# Fitting a helical minibinder to a Chitinophaga sigma factor

The target was an RNA polymerase sigma-70 factor of the ECF subfamily from Chitinophaga, possibly just one domain of the protein. Sigma factors direct bacterial RNA polymerase to promoters.

Target sequence: MQEFNQDKELFHLIAAGDEAAFRRLFHLHVPKLLPTVQHLTKNASVTEDILQEAFLKLWLSRDKLPGIEHPYSWLLKIVYYQCFSYLRHQAVHHKAMGIIAERRSENIMEDDMAFNMLMRTVGEAVQQLPPQAKRIYQLSRENGLKIPEIAQELHISPNTVKNSLVRSLQSIRQYIERAGHFLPLFILWYFF

The starting design was a three-helix minibinder of 64 residues: SKDEFFDIIESIFSDDSSNIYSKLKKAIEKFKEMLENNGDGDDSDTIRILLKILQFLYVVYMIV

Co-folded model of the target and the binder:
């Protein structure tokens, strides 16, 4: 079902130094991440190293966890940054990569259809936002403005911008869920 | 193509003060074109993996 409240609770306990909460977070998420990282690296040893390093960084940064609005997304960014670093190093050794890459064939068109359908649904959800909320979302996501810059552009408080983005993102996720997309788990595992 | 991908990723992760959403969208379009032009070449599986990573990041940044 929805587990985002459980992650926030665990992150709060981890920030207080609770090692059992850290182990629980590890066991909740590593099985979901492992197939994806293995797919990216094609190397079981590297996969284990990446996941261990990501969770070590989480533990070492635990005092910052209560300030992180989206803890699971933050963890994913760490994991995929490590994957990108590995792939960048691997590209220097491009010749060896070509031999490994031929075992799997997936239909690129099927992957594209799923991504495009989801992004179309996101676009529909954005169009249903109230006019000011839509403008704030577009300045943030299409123009890349940060909250203080949006606040300055629209002559409103930064808290108003932040609250509007939180509500808009919630509305978008709810719309996507009603359209039949199970965002957190299916998107992550389907793409990987 | 591979050097260009890593320049894009490095820009995203090292300094994201600019329009990260536009960079990701443009990178996705570019890698789709590269995959179509490359066909069944040696780089096609690597380009496909990199495209999936870019698409995943784009979704995360757009709705999370």
């Amino acid at each position: 079902m929805q587990e985002f409240n459980q992650d926030k609770e665990l992150f709060h306990l981890i920030a207080a130094g609770d090692e059992a909460a850290f182990r629980r977070l590890f066991h909740l998420h590593v099985p979901k991440l492992l197939p994806t990282v293995q797919h990216l690296t094609k190397n079981a040893s590297v996969t284990e190293d990446i996941l261990q390093e990501a969770f070590l960084k989480l533990w070492l940064s635990r005092d910052k966890l209560p300030g992180i609005e989206h803890p699971y997304s933050w963890l994913l960014k760490i994991v995929y940054y490590q994957c990108f670093s590995y792939l960048r190093h691997q590209a220097v050794h491009h010749k060896a990569m070509g031999i490994i890459a031929e075992r799997r064939s997936e239909n690129i068109m099927e992957d594209d259809m799923a991504f495009n359908m989801l992004m179309r649904t996101v676009g529909e959800a954005v169009q249903q936002l109230p006019p000011q909320a839509k403008r704030i979302y577009q300045l943030s996501r299409e123009n890349g403005l940060k909250i203080p810059e949006i606040a300055q552009e629209l002559h409103i408080s930064p808290n108003t911008v932040k609250n509007s983005l939180v509500r808009s993102l919630q509305s978008i996720r709810q719309y996507i869920e009603r359209a039949g997309h199970f965002l957190p788990l299916f998107i992550l595992w389907y793409f990987f | 193509s591979k050097d260009e991908f890593f320049d894009i990723i490095e820009s995203i992760f090292s300094d994201d003060s600019s329009n990260i959403y536009s960079k990701l969208k443009k990178a996705i379009e570019k890698f789709k074109e590269m995959l179509e032009n490359n066909g069944d070449g040696d780089d096609s599986d690597t380009i496909r993996i990199l495209l999936k990573i870019l698409q995943f990041l784009y979704v995360v940044y757009m709705i999370v």

The site was mostly helical. One side presented the target's Y80, Y81 and F84 between the basic K77 and R88. Another offered the acidic D111 and D112, the greasy F115 and, nearby, F191. The binder laid its third helix between them, with its tail near the target's R141.

Every structure and binding effect described here was computed, and none was measured. At each step, a script edited the best design so far, called the template, and the variant was compared with it.

## The rim and the F115 patch

Step 1, K32Y, left predicted binding about level. In the binder's second helix, lysine had formed a salt bridge with the target's D112, and tyrosine offered a hydrogen bond to the same residue. One polar contact apparently stood in for the other, and the template was unchanged.

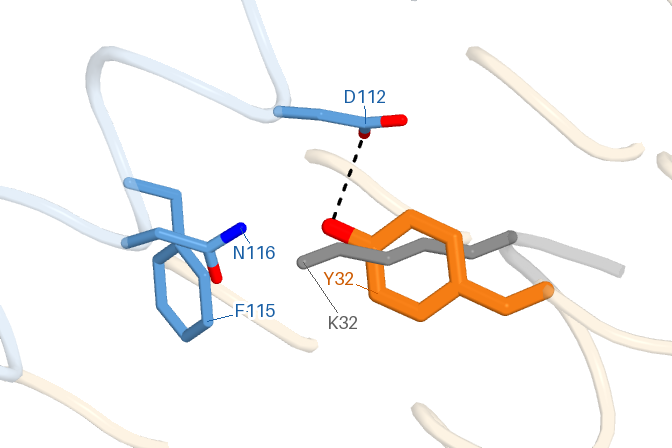
K32Y is shown with the target's D112, F115 and N116, with the old side chain gray, the new one orange and target residues blue. Each close-up shows one of several predicted models, with close polar atoms joined by dashes; a bond that most other predictions lack is treated as absent in the text.

Step 2 combined F6E, Y21W and Q55I, and scored below the template. The binder's F6 had rested on the target's L87, R88 and A91, its Y21 had hydrogen-bonded to the target's R141, and its Q55 had lain against the target's F115 and F191. The variant could not be placed reliably. Losing an aromatic ring or a hydroxyl could have mattered, but no edit could be singled out, and all were discarded.

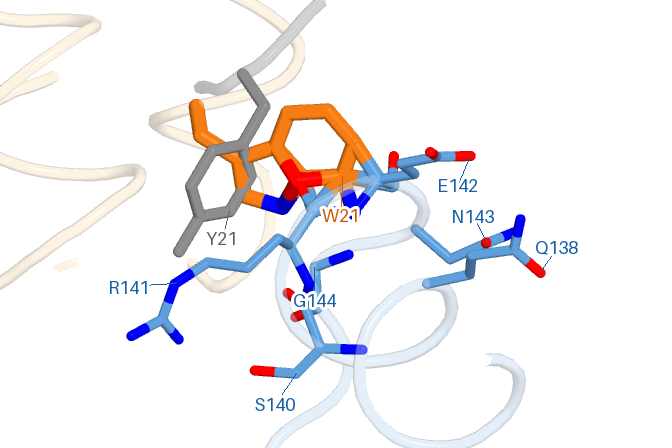
Y21W is shown near the target's S140, R141, E142 and G144.

Step 3 tried Q55N alone, which was predicted to impair binding. Again no dependable pose emerged. Asparagine keeps glutamine's amide but is one carbon shorter, so it may have struggled to reach the target's F115 and F191 from the third helix. Glutamine stayed.

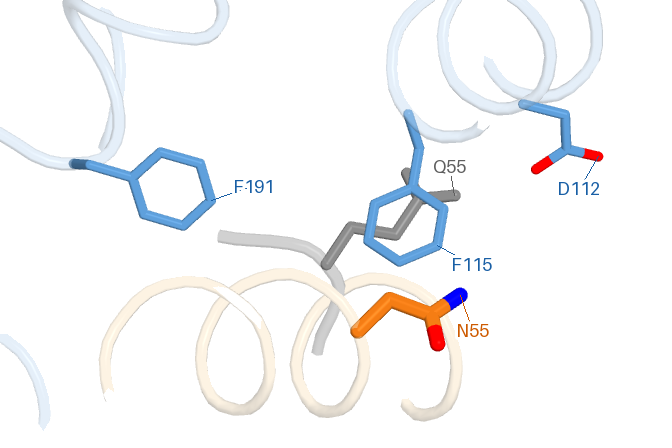
Q55N is shown beside the target's D112, F115 and F191.

## Around the start of the third helix

D45E, in step 4, made no clear difference to the prediction. The longer acid touched the target's R103 instead of A101, and the binder shifted, giving up contacts with the target's L40, F84 and F192. This position seemed to tolerate either acid, and the template kept aspartate.

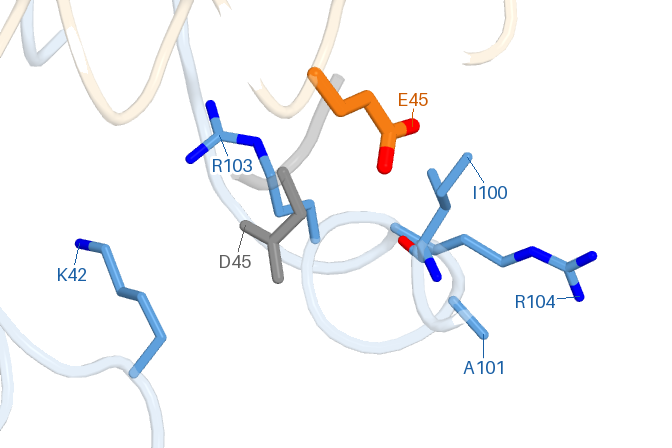
D45E is shown among the target's I100, A101, R103 and R104.

Step 5, D42G, also scored alongside the template and was set aside. This binder loop residue had only grazed the target's A101, and glycine made no lasting contact. There was probably little to lose by removing the side chain.

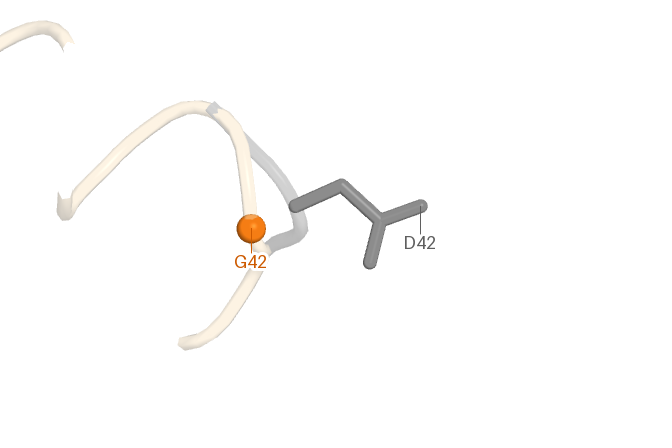
D42G is shown with the old binder laid onto the new pose and no target residue close enough to draw.

## The aromatic face and the D111 edge

Step 6 brought together F13H, D16L and R48K, and was predicted to destabilize the complex. The binder's F13, in the first helix, had packed against the target's Y81 and F84. The other two positions had merely brushed the target, at K146 and at E106 and I108 respectively. A more polar ring on an aromatic patch was a plausible culprit, but the variant had no trustworthy pose and the edits were not separated. None was kept.

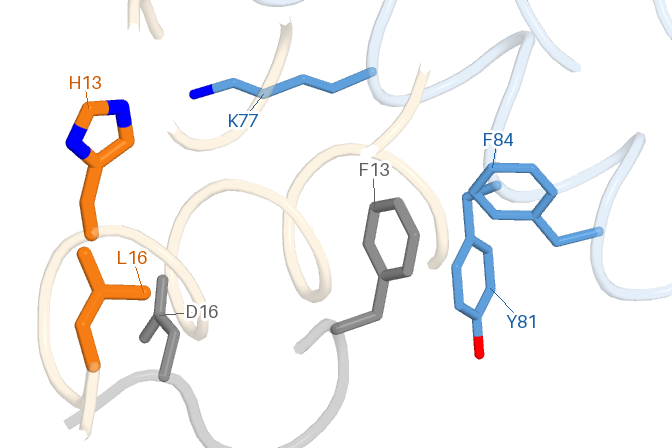
F13H and D16L are shown with the target's K77, Y81 and F84, the variant laid onto the earlier design's pose.

With K52R in step 7, expected affinity hardly moved. Arginine preserved the lysine's salt bridge to the target's D111 and added a hydrogen bond to the backbone of the target's F191. Either long, positive side chain appeared to serve, and lysine remained.

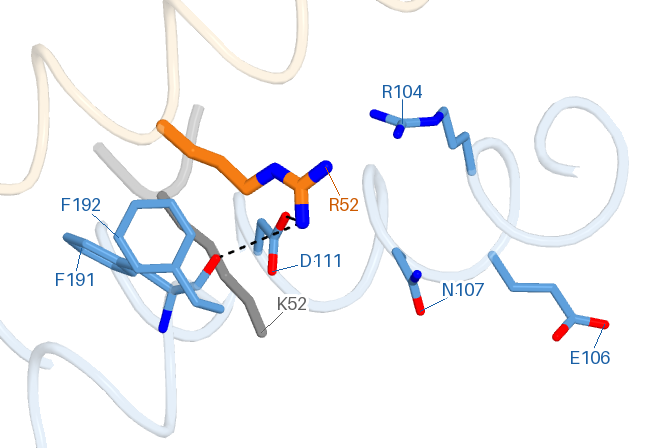
K52R is shown near the target's N107, D111, F191 and F192.

Step 8, F56A, produced a large predicted gain. In the middle of the third helix, phenylalanine had pressed against the target's Y80, L188 and F192, whereas alanine touched just F191. Its neighbors rearranged: the binder's L50 met the target's F84, L57 moved from the target's F84 to K77, and V60 reached the target's S73.

A large ring can make contacts and still prop a helix away from its best fit. That may have been happening here, since trimming the side chain was enough to produce the gain. F56A entered the template.

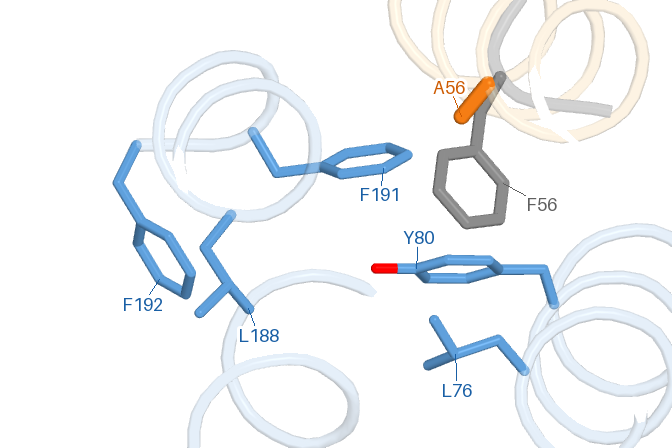
F56A is shown with the target's Y80, L188, F191 and F192.

## The tail and the R88 side

V64S, in step 9, was predicted to improve binding. The binder's terminal valine had leaned on the target's H70 and S73, with a backbone hydrogen bond to R141. Serine instead hydrogen-bonded to the target's K77. A small polar residue probably suited a chain end surrounded by basic side chains, and the edit was carried forward.

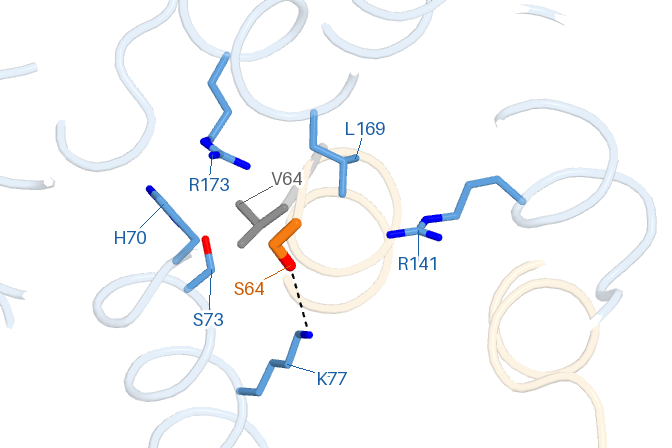
V64S is shown among the target's H70, S73, K77 and R141.

Step 10 made three edits, I9R, T46Q and L50D, and scored above the template. Binder position 9 left the target's F84 and R88 for Y81, while Q46, like the threonine before it, made only glancing contact. At binder position 50, a leucine lying on the target's F84 became an aspartate that formed a salt bridge with the target's R88.

The pose shifted too, bringing the binder's I12 against the target's W74 and K77, and its F5 onto the target's R88. The new charge pair was an appealing explanation, but the gain belonged to the edits as a group. All three joined the template.

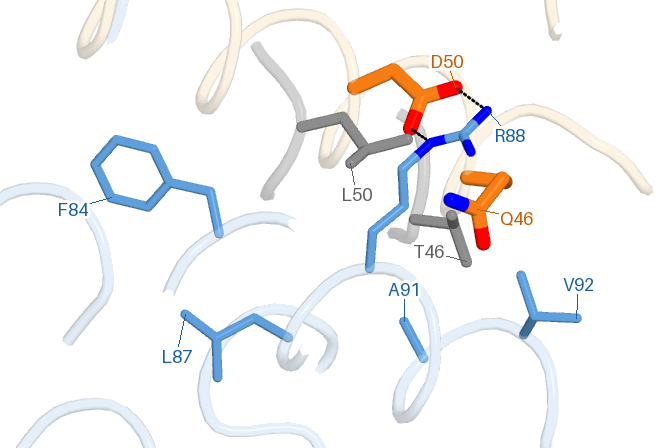
L50D and T46Q are shown near the target's F84, R88, A91 and V92.

Step 11, D50W, gave a large predicted loss. It replaced the acid paired with the target's R88 with a bulky, uncharged ring, and no credible pose was found. Leucine had been accommodated here earlier, so crowding may have mattered as well as the missing charge. Aspartate was retained.

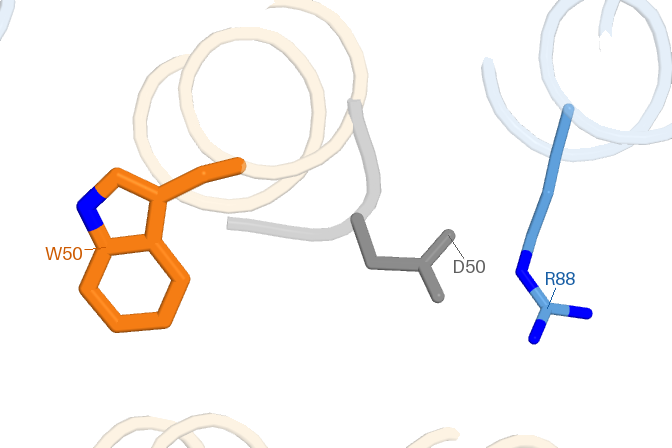
D50W is shown beside the target's R88, the variant laid onto the earlier design's pose.

In step 12, R9V, M62V and S64E together scored far below the template. Valine at binder position 9 lost the packing on the target's Y81. The binder's M62 had reached the target's M119, Y137 and R141, but the shorter valine only skimmed R141 and L169. The binder's S64, by then bonded through its backbone to the target's R141, gave way to a glutamate with no steady partner.

The binder also shifted, and its I12 came away from the target's W74, K77 and I78. With contacts lost at both ends of the chain, the cost could not be divided among the edits, and all were dropped.

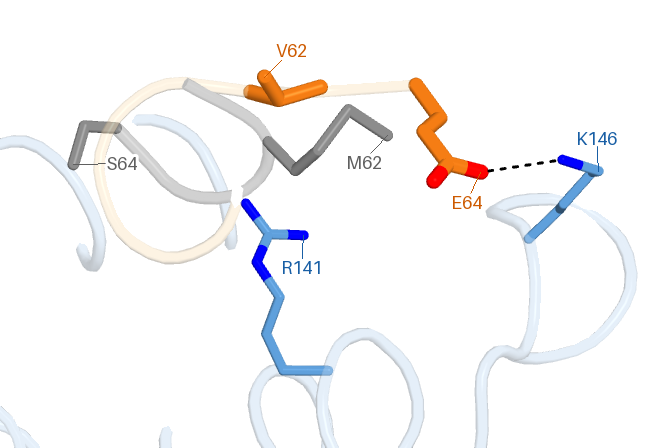
S64E and M62V are shown with the target's R141 and K146, the old binder laid onto the new pose.

## The first loop and the central groove

Step 13, S18A, was predicted to be roughly neutral. Serine, in the binder's first loop, had brushed the target's N143 and G144, and alanine rested on its K146. Swapping one small residue for another seemed to matter little at this edge, so the template stood.

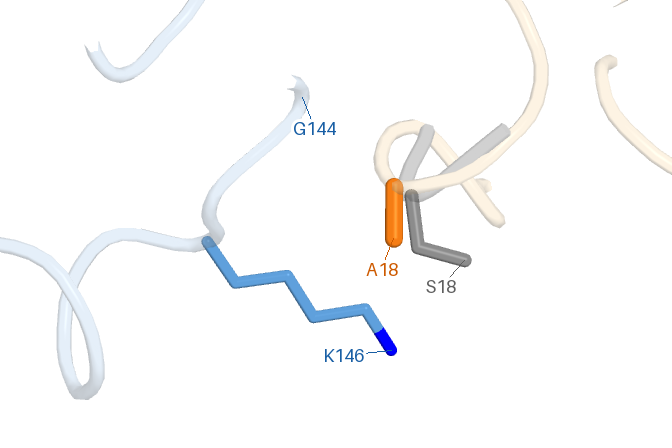
S18A is shown near the target's G144 and K146.

Step 14 combined R9Y, Q55G and V60Y, and was expected to reduce affinity sharply. The binder's Y9 looked well placed, packing on the target's Y80, Y81 and F84 and hydrogen-bonding to its backbone. But G55 gave up glutamine's packing on the target's F115 and Y190, along with a hydrogen bond to Y190. The binder's Y60 touched the target's I187 instead of Y80 and L183.

The pose moved, and the binder's I12 again lost its hold. Glycine tends to weaken a helix, and tyrosine may have been too large at position 60, though neither was tested alone. The variant was rejected.

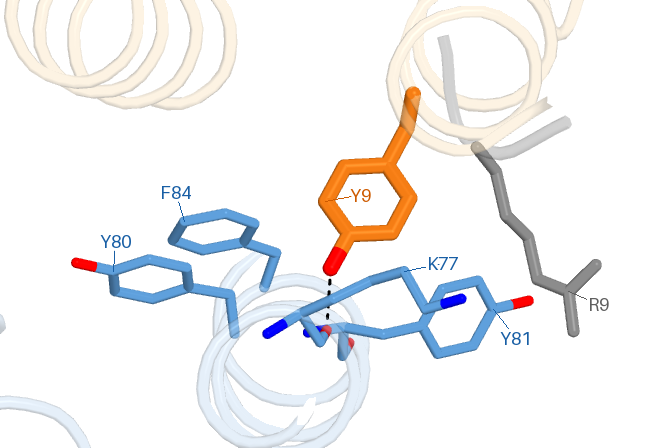
R9Y is shown against the target's K77, Y80, Y81 and F84.

Step 15 paired Q55R with V60I and was predicted to stabilize the complex. The binder's R55 kept the packing on the target's F115 and Y190 and formed a salt bridge with its D112, while the binder's K32 lost that pairing. The binder's I60, one carbon larger than valine, retained the target's Y80 and L183 and also reached K77, F84 and I187.

Arginine's long stem and charged tip plausibly suited an aromatic patch bordered by an acid, and isoleucine seemed to fill the groove more completely. Their separate shares were unknown, and both were carried forward.

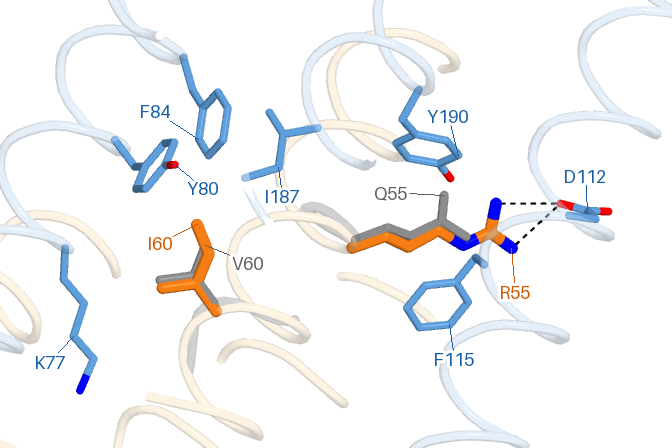
V60I and Q55R are shown with the target's Y80, F84, D112, F115, I187 and Y190.

D16E, in step 16, came out as a predicted loss. Neither acid in the binder's first loop made steady contact with the target, so the contacts did not explain the result. The template kept aspartate.

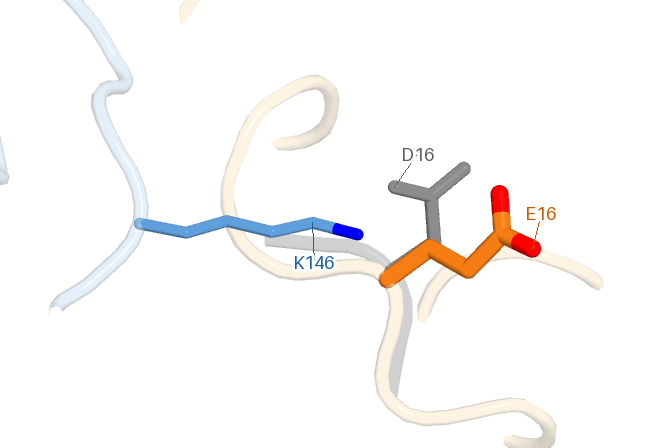
D16E is shown near the target's K146.

## The acidic patch beside F191

Step 17, K52I, was predicted to impair binding severely. Lysine had formed a salt bridge with the target's D111, packed on Y190 and F191, and hydrogen-bonded to the backbone of Y190. Isoleucine kept only the F191 contact. The binder's R48 also lost its salt bridge to the target's D111, and its D3 lost one to the target's R88. Since arginine had been tolerated at position 52, length and positive charge were probably what mattered. Lysine stayed.

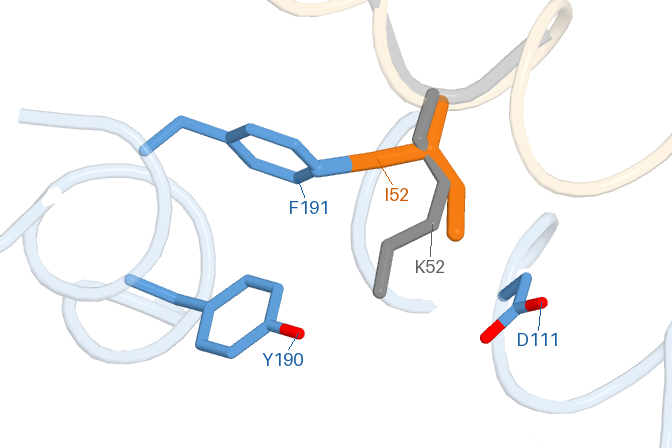
K52I is shown with the target's D111, Y190 and F191.

## What the target wants from a binder

The best design was the template from step 15, carrying I9R, T46Q, L50D, Q55R, F56A, V60I and V64S. It scored far above the starting design, with a confidently predicted interface.

Final sequence: SKDEFFDIRESIFSDDSSNIYSKLKKAIEKFKEMLENNGDGDDSDQIRIDLKILRALYVIYMIS

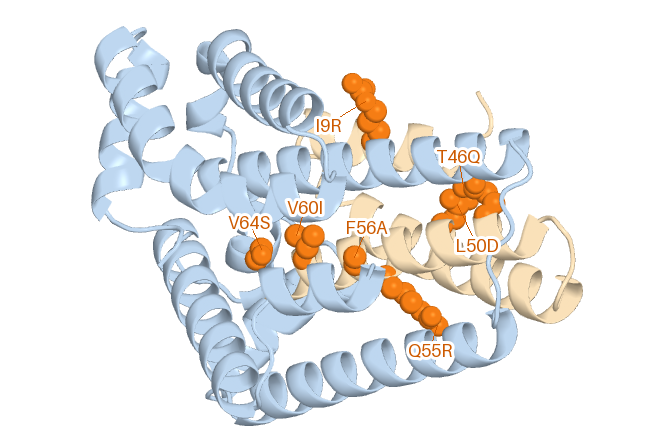
The whole final complex is shown with the target pale blue, the binder pale orange and side chains that differ from the start as orange spheres.

The predictions favored a third helix with a closely fitted hydrophobic face. The clearest single gain came from alanine at binder position 56, which ended up against the target's F84 and F191. Isoleucine at 60 filled the space by the target's Y80 and I187 as part of a favorable pair. The binder's Y58 and V59 covered the target's F115, M62 lay on its Y137 and R141, and I63 sat among its V122, I176 and L183. On the first helix, the binder's R9 and I12 rested on the target's Y81.

Around that core, the predictions favored complementary charges: lysine or arginine at binder position 52 for the target's D111, and, on the evidence of combined edits, arginine at 55 for its D112 and aspartate at 50 for its R88. A small polar serine was preferred to valine at the binder's tail, while the edits at positions 18, 32, 42 and 45 made little difference.

The predictions argued against bulky rings at binder positions 50 and 56, a short side chain at 55, an uncharged branched one at 52 and, for unclear reasons, glutamate at 16.